Mutational analysis of an antibody Fv against a Burkholderia DUF1488 protein

The target was a DUF1488 domain-containing protein from Burkholderia.

Target sequence (residues cited without a chain label): MTNSFGWTYLRRDSDLVFHHQIGSKTFQVQVTHECLGDVFGSDGTREGDEKALSTNMSQIARIATAKALAGAESPLLVTNSDF

Starting Fv (residues labelled VH or VL, numbered sequentially along each chain): VH: QVQLVQSGAEVKKPGASVKVSCKASGYNLLDDFMNWVRQAPRQGLEWMGMIFPFFSITRYAQKFKDRVTMTRDTSTSTVYMELSSLRSEDTAVYYCARKNIVLPGEEMEMYWGQGTLVTVSS VL: DIVMTQTPLSLSVTPGQPASISCRSSESLVDDFGSQGLYWYLHKPGQPPQLLIYLASTRASGVPDRFSGSGSGTDFTLKISRVEAEDVGVYYCMQAFNFINTFGGGTKVEIK

Modelled complex:
């Protein structure tokens, strides 16, 4: 699916999932609904979550990169505890 | 305007160590990989390793892992590569290179330092 | 580390003619989602290396469309449809699978 911010994502229940190149490997990154609200200030609506993810993508990517380097496999889960 | 500015040329004796610096500007050092690549005279490019500066996580080519150390100083936006137990074969131009973490909608970009000549006289 | 074998070692090409460079990896570079960690660089004397192709087939920004990358698994090709004088230099493939990179030995391209 392509959102209003011009990138592709999937929904998994209430979480947002996108694919991301880390190094030269593709990883699936899953950002929890709770993280989008609690850490990034989403109002919990579909559009709010999409905006929160898009606005904070570089910080989310940094966390995902660290997990990939530590040997985690997809999905790379980004939650409140990563902050 | 991403810029990578490396320290100046060095002359070393066999058995010594060298520490080359790479100062980054125009982006947040913590967001991307910093790679080190060298080229000896009349030789090909050789990847030495990389650092992810936020967590100071490193990966080294097998050839260098016992002699190379990559570090960073976040307060000066600088990455360092130190190569120990130098040999004449280590005479080369050493490059730092930033490869962005490609966010959705972005393209991959590479930015290179100007290179640092290290000469190891035997 | 993954070994990259690059052929030929050199090419001498008449201007306007095609060129083809081959690169083989000792292990598959395909990830679980079908992406391939293979890169092509051009290194001209006195300049830093220039990224041409990433992820096997995607042209980097500003790279002319006469450059194309193809291949899969362990066998990759860089093609230049019409070689120009500015294309002279040494071409390298590089793999970046699993965060350890390896360059191929290089292919020197010259105009005859």
């Amino acid at each position: 699916m392509t959102n209003s911010f011009g990138w592709t994502y999937l929904r998994r229940d209430s979480d947002l999932v996108f694919h991301h190149q880390i190094g030269s490997k593709t990883f699936q990154v899953q950002v929890t609904h709770e993280c989008l609200g609690d850490v990034f200030g989403s109002d919990g609506t579909r559009e709010g979550d999409e905006k929160a993810l898009s606005t904070n993508m570089s910080q989310i990517a940094r966390i995902a990169t660290a997990k990939a380097l530590a040997g985690a496999e997809s999905p790379l889960l980004v939650t409140n505890s990563d902050f | 305007q991403v810029q990578l500015v490396q320290s100046g040329a060095e002359v070393k004796k066999p058995g010594a160590s060298v520490k080359v610096s790479c100062k980054a500007s125009g982006y947040n050092l913590l967001d991307d990989f910093m790679n080190w690549v060298r080229q000896a005279p009349r030789q090909g490019l050789e990847w030495m390793g990389m650092i992810f500066p936020f967590f100071s996580i490193t990966r080294y080519a097998q050839k260098f892992k016992d002699r190379v150390t990559m570090t960073r100083d976040t307060s000066t936006s600088t990455v360092y590569m130190e190569l120990s137990s130098l040999r004449s074969e280590d005479t080369a131009v050493y490059y730092c290179a930033r490869k962005n973490i490609v966010l959705p909608g972005e393209e991959m970009e590479m930015y290179w330092g100007q290179g640092t000549l290290v000469t190891v006289s035997s | 580390d993954i070994v990259m074998t690059q052929t030929p070692l050199s090419l001498s090409v008449t201007p306007g003619q095609p060129a083809s460079i081959s690169c083989r990896s000792s292990e598959s570079l395909v990830d679980d989602f079908g992406s391939q960690g293979l890169y092509w660089y051009l290194h001209k004397p006195g300049q830093p290396p220039q990224l041409l192709i990433y992820l096997a087939s995607t042209r980097a920004s500003g790279v002319p469309d006469r450059f194309s990358g193809s291949g899969s698994g362990t066998d990759f090709t860089l093609k230049i449809s019409r070689v120009e004088a500015e294309d002279v230099g040494v071409y390298y493939c590089m793999q970046a699978f699993n965060f350890i990179n390896t360059f191929g030995g290089g292919t020197k391209v010259e105009i005859k």

All structures and outcomes described here were predicted by computation, and none was measured.

(1) In mutant VH F52Y/VL F97Y, predicted binding was preserved. VH Y52 lay against R62, T65 and L69 as the phenylalanine had, suggesting that the ring mattered more than the added hydroxyl. VL Y97 only grazed K25, and VH I101 lost contact with T65. Neither mutation was kept.

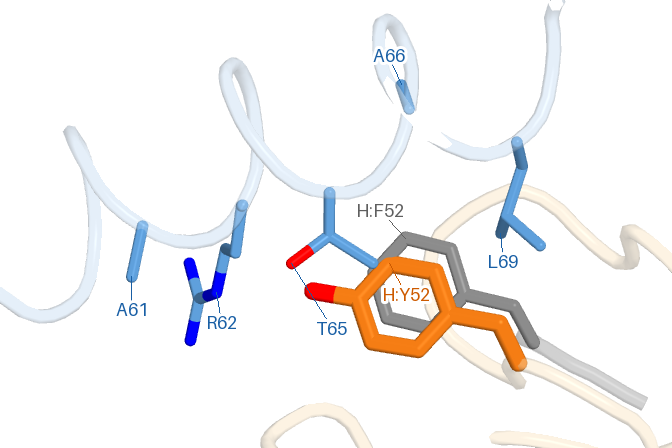
VH F52Y, with the old side chain in gray, the new one in orange, and target residues including R62, T65 and L69 in blue. Dashes in these pictures mark polar contacts in a single prediction; the text counts only contacts that most of the models share.

(2) The VL F97L mutant and the starting design were predicted to bind about equally. Leucine rested against K25, where phenylalanine had made no stable contact, and VL F33 reached F27. These additions brought no evident benefit, and the mutation was set aside.

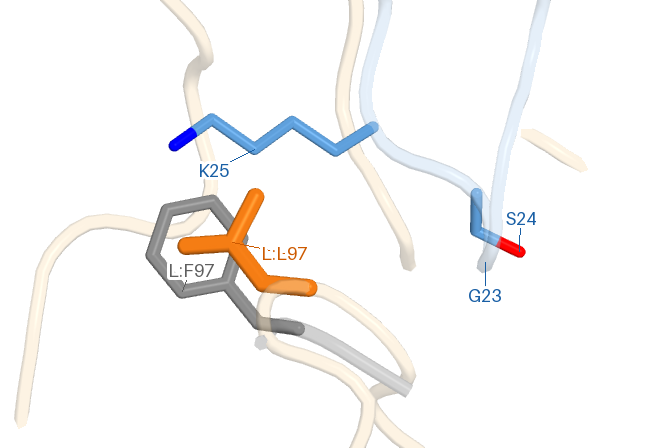
VL F97L beside target G23, S24 and K25.

(3) For VL G37Q, binding was expected to fall. Glycine had only brushed S24, whereas glutamine pressed against it and hydrogen bonded to its backbone and to Q21. Contacts also changed elsewhere, with VH I101 leaving T65. Fitting a side chain beside this target loop may have cost more than the new bonds returned, and glycine stayed.

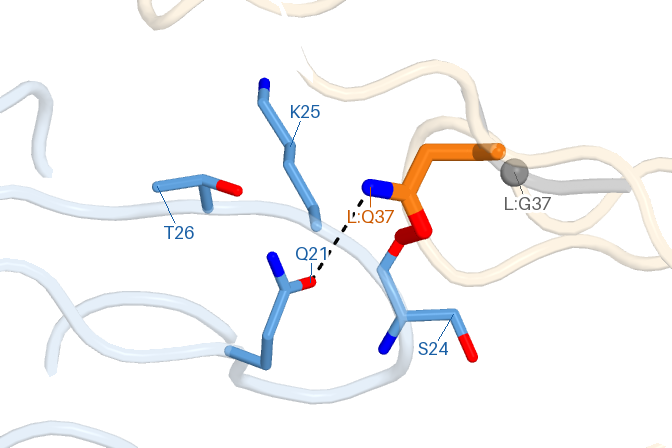
VL G37Q with target Q21, S24, K25 and T26.

(4) With VL S35G/G37Y, binding was likely to be far poorer. Both original residues had lightly touched S24, and the serine also Q21 and T26. The mutant could not be placed reliably on the target, so no contacts explained the result. Crowding by tyrosine would be consistent with VL G37Q, but loss of the serine may also have contributed. Both mutations were discarded.

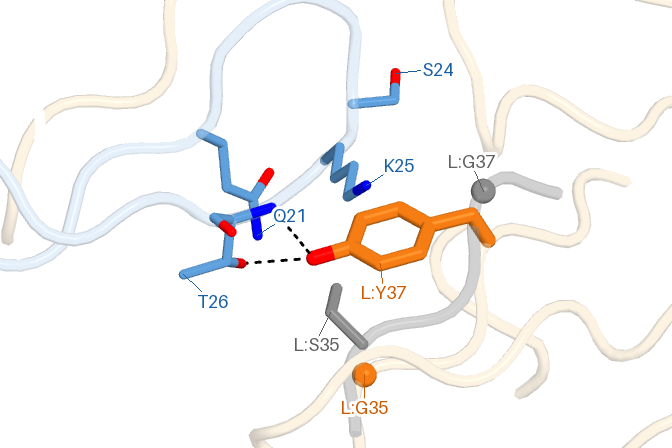
VL S35G/G37Y with target Q21, S24, K25 and T26.

(5) Mutant VL F33H preserved the modelled binding. Phenylalanine had touched H19, T26 and S74, and the smaller, more polar histidine kept only T26. A new hydrogen bond from VL S35 to Q21 may have compensated. The mutation was not retained.

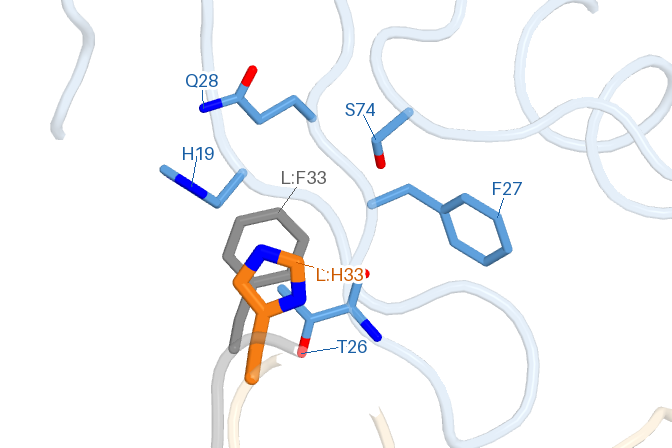
VL F33H near target H19, T26 and S74.

(6) The VH P104I mutant was predicted to bind much like the best design so far. Proline had sat against W7 and M57, while isoleucine met H19 instead, and VH I101 lost T65. This part of CDR-H3 appeared able to trade one contact patch for another, but without gain, so proline remained.

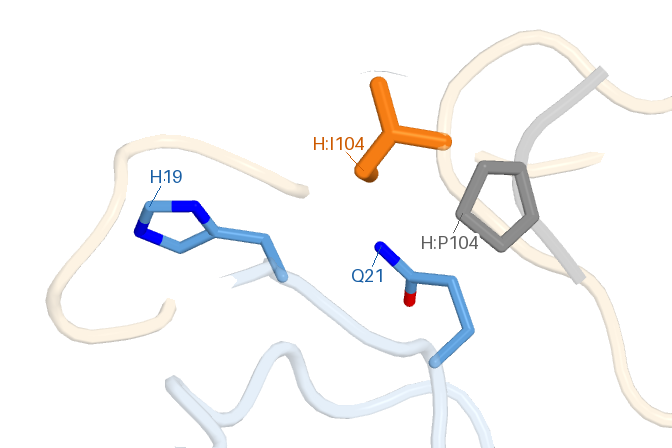
VH P104I near target H19 and Q21, with the old binder superimposed on the new pose.

(7) For VH F33G, binding was expected to fall. Removing the ring abolished its contacts with helical T65 and L69, and the Fv shifted on the target. VH F52 left R62, VH I101 left T65, and VH V102 lost its backbone hydrogen bond to H20. The phenylalanine, which probably helped seat its neighbours, was kept.

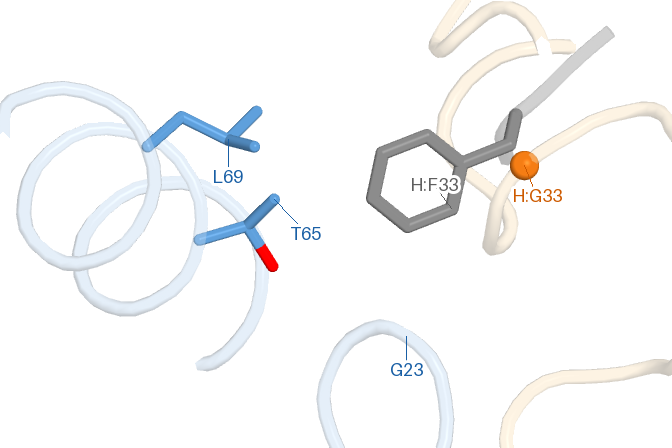
VH F33G with target G23, T65 and L69.

(8) With VH F52T, binding was likely to be poorer. The aromatic ring had spanned R62, T65 and L69, but threonine reached only L69. VH F33 also lost L69, and VL N98 its hydrogen bond to K25. A short side chain apparently could not cover this face of the helix, and the mutation was dropped.

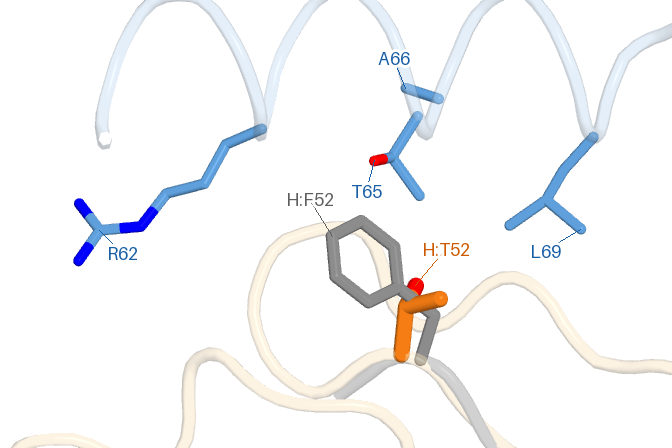
VH F52T facing target R62, T65, A66 and L69.

(9) In mutant VH F52E/VL F33T, predicted binding was diminished. VH E52 kept T65 and L69 but lost R62, forming no salt bridge despite the opposite charge. VL T33 held H19 and T26 and exchanged S74 for F27, while VL D32 came near the like-charged E73. Loss of either ring or this repulsion could have been responsible, and neither mutation was kept.

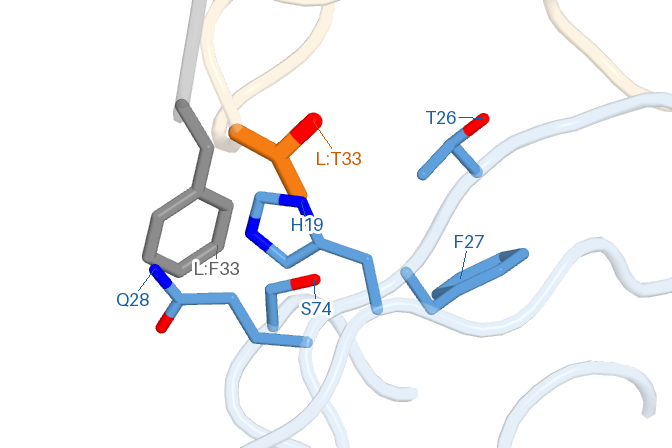
VL F33T near target H19, T26 and F27, with the old binder superimposed on the new pose.

(10) The VH V102P mutant was predicted to bind more tightly than the best design so far, and replaced it. The contacts did not explain this, since valine's backbone hydrogen bond to H20 gave way to faint contact with H20 and Q21. Proline restricts backbone motion and may have held CDR-H3 in a suitable shape.

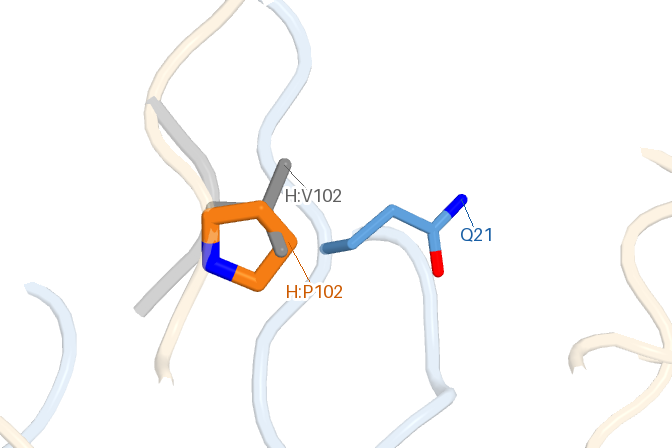
VH V102P beside target Q21.

(11) For VH F55R, binding was expected to rise. Phenylalanine had rested on A66, whereas arginine only skimmed I63, A66 and D82. Nearby, VH L30 gained contact with R62 and VH F54 with I63, although some packing was lost elsewhere. This rearrangement, or attraction to acidic D82 short of a salt bridge, may have helped. The mutation was carried forward with VH V102P.

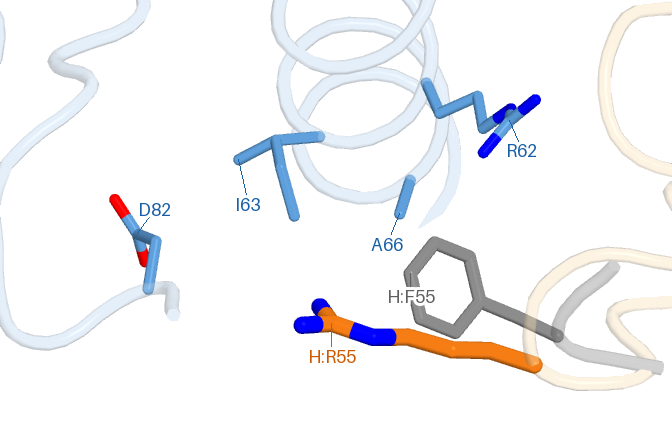
VH F55R with target R62, I63, A66 and D82.

(12) With VH R59Y, binding was likely to be comparable. Tyrosine reproduced both the arginine's packing against L69 and its hydrogen bond to that residue's backbone. A donor with sufficient reach therefore seemed adequate without a positive charge. Arginine was left in place.

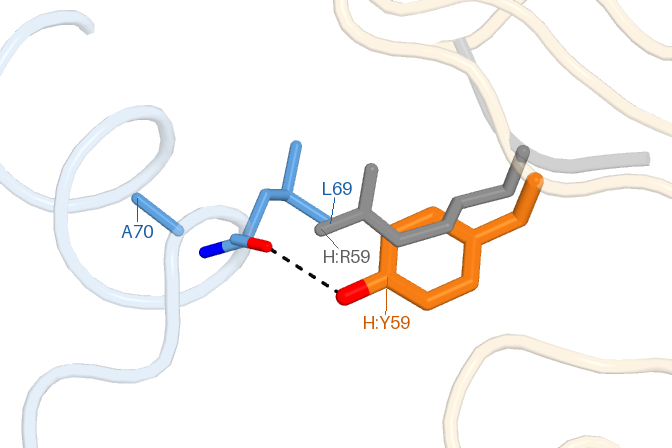
VH R59Y beside target L69 and A70.

(13) In mutant VH P104Y, computed binding was preserved. Tyrosine kept the proline's contacts with W7 and M57, gave up F18, and hydrogen bonded to the backbone of S54. As with isoleucine, the exchange appeared even, and it was not adopted.

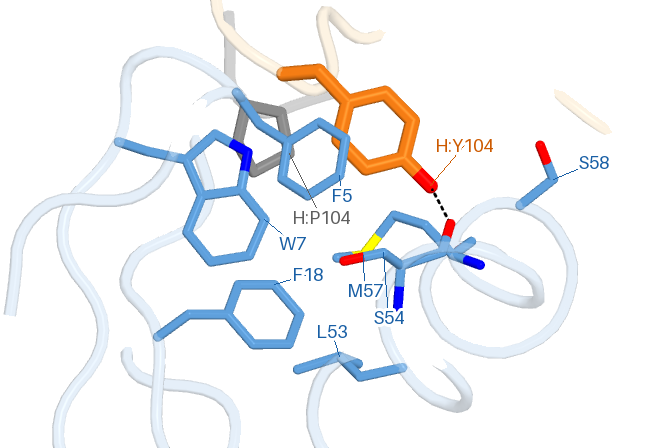
VH P104Y among target W7, F18, S54 and M57.

(14) The VH K99E/VL F33W mutant was predicted to bind more tightly than the best design so far. VH residue 99 stayed marginal, brushing G23 rather than S24, and VL W33 covered H19, T26 and Q28 as phenylalanine had. Elsewhere, VH M50 reached L69, VL L55 reached Q21, and VL S35 bonded to the S24 backbone, while VL D31 and VL Y39 each lost a hydrogen bond. The effects of the charge reversal and the larger ring could not be separated, and both were carried forward.

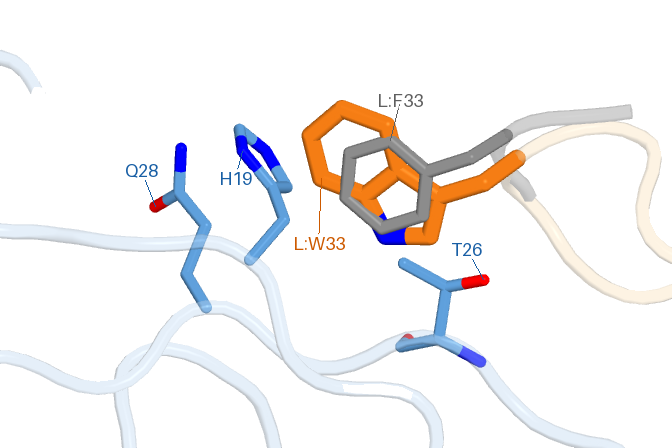
VL F33W with target H19, T26 and Q28.

(15) For VH F52R/VL A96N, binding was expected to fall sharply. VH R52 kept T65 and L69 but lost R62 and A66, plausibly through repulsion between the arginines and loss of the ring. VL N96 retained alanine's backbone hydrogen bond to S24 and added another to that residue, yet VL D31 and VL F97 both left K25. Either mutation could have contributed, and both were rejected.

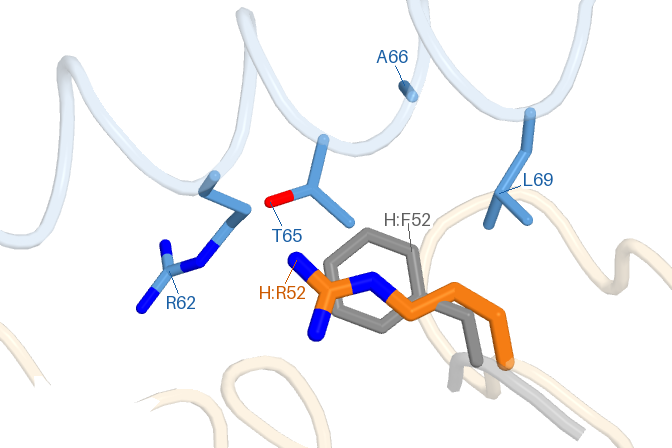
VH F52R facing target R62, T65, A66 and L69.

(16) With VH R55K, binding was likely to be comparable. Lysine grazed only A66, giving up arginine's faint contacts with I63 and D82. This suggested that charge or polarity mattered more here than any particular contact. Arginine was retained.

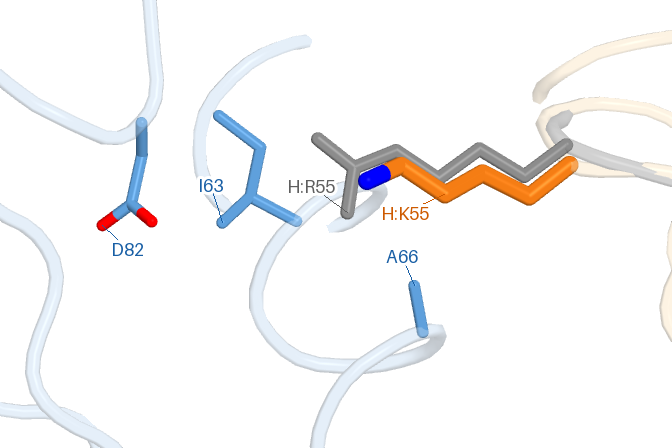
VH R55K with target I63, A66 and D82.

(17) In mutant VH F33A, predicted binding was diminished. Like glycine, alanine made no lasting contact where phenylalanine had covered T65 and L69. VL Y39 also left S24, and VL L55 left Q21. A methyl group seemed too small for this site, so the ring stayed.

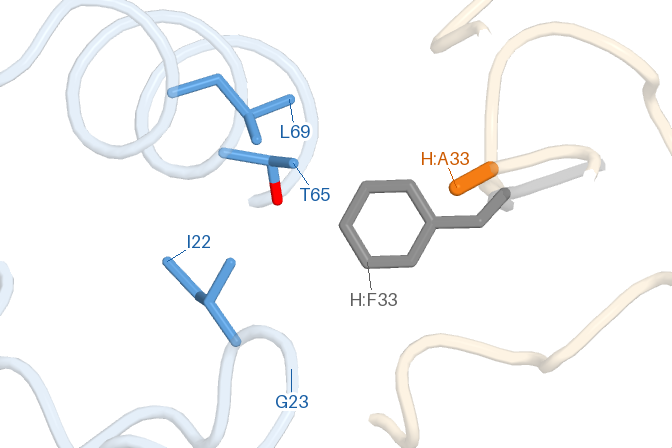
VH F33A with target I22, G23, T65 and L69.

(18) The VL F97Y mutant and the best design so far were predicted to bind about equally. Phenylalanine by now lay against K25, whereas tyrosine merely brushed S24, so that packing appeared dispensable. The mutation was not kept.

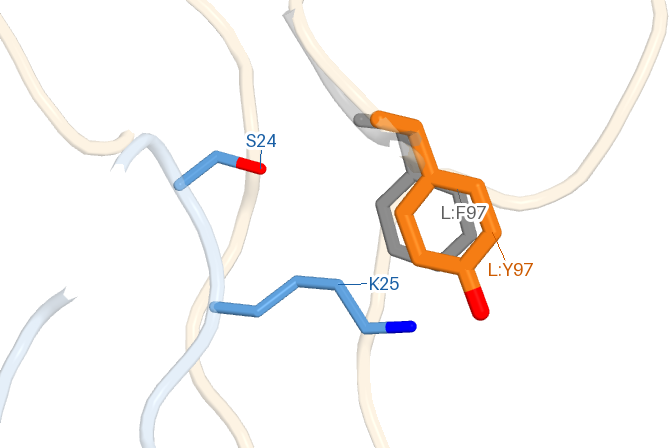
VL F97Y beside target S24 and K25.

The best design overall carried VH F55R/K99E/V102P and VL F33W, and was predicted to bind far better than the starting Fv.

Final sequence: VH: QVQLVQSGAEVKKPGASVKVSCKASGYNLLDDFMNWVRQAPRQGLEWMGMIFPFRSITRYAQKFKDRVTMTRDTSTSTVYMELSSLRSEDTAVYYCARENIPLPGEEMEMYWGQGTLVTVSS VL: DIVMTQTPLSLSVTPGQPASISCRSSESLVDDWGSQGLYWYLHKPGQPPQLLIYLASTRASGVPDRFSGSGSGTDFTLKISRVEAEDVGVYYCMQAFNFINTFGGGTKVEIK

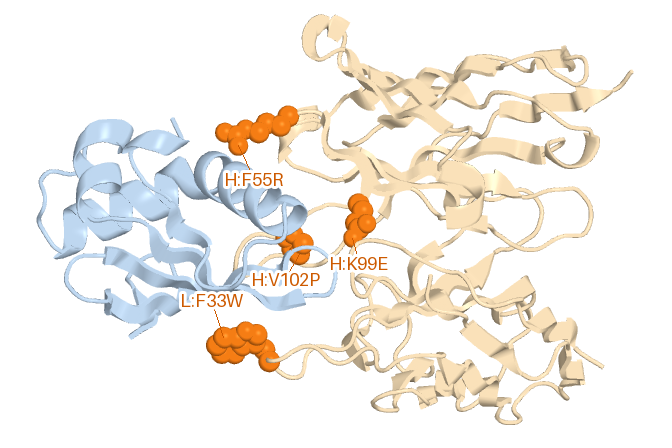
The final complex, with the target in pale blue, the Fv in pale orange, and side chains that differ from the start as orange spheres.

Taken together, the predictions favored aromatic cover of the target helix at R62, T65, A66 and L69. Phenylalanine suited VH 33, and phenylalanine or tyrosine suited VH 52. These were flanked by a salt bridge from VH D31 to R62, never varied, and by a long hydrogen bond donor at VH 59. Arginine or lysine was preferred at VH 55 and proline at VH 102, whereas VH 104 and VL 97 tolerated several side chains.

Along the target strands and loop from H19 to Q28, the modelled interface featured VL F99 against I22 and F27, with hydrogen bonds from VL D31, VL S35, VL A96 and VL N98. Tryptophan at VL 33 was favored in combination with glutamate at VH 99. The predictions argued against shrinking VH F33, removing the ring at VH 52, or adding bulk at VL G37, even where that bulk supplied new hydrogen bonds.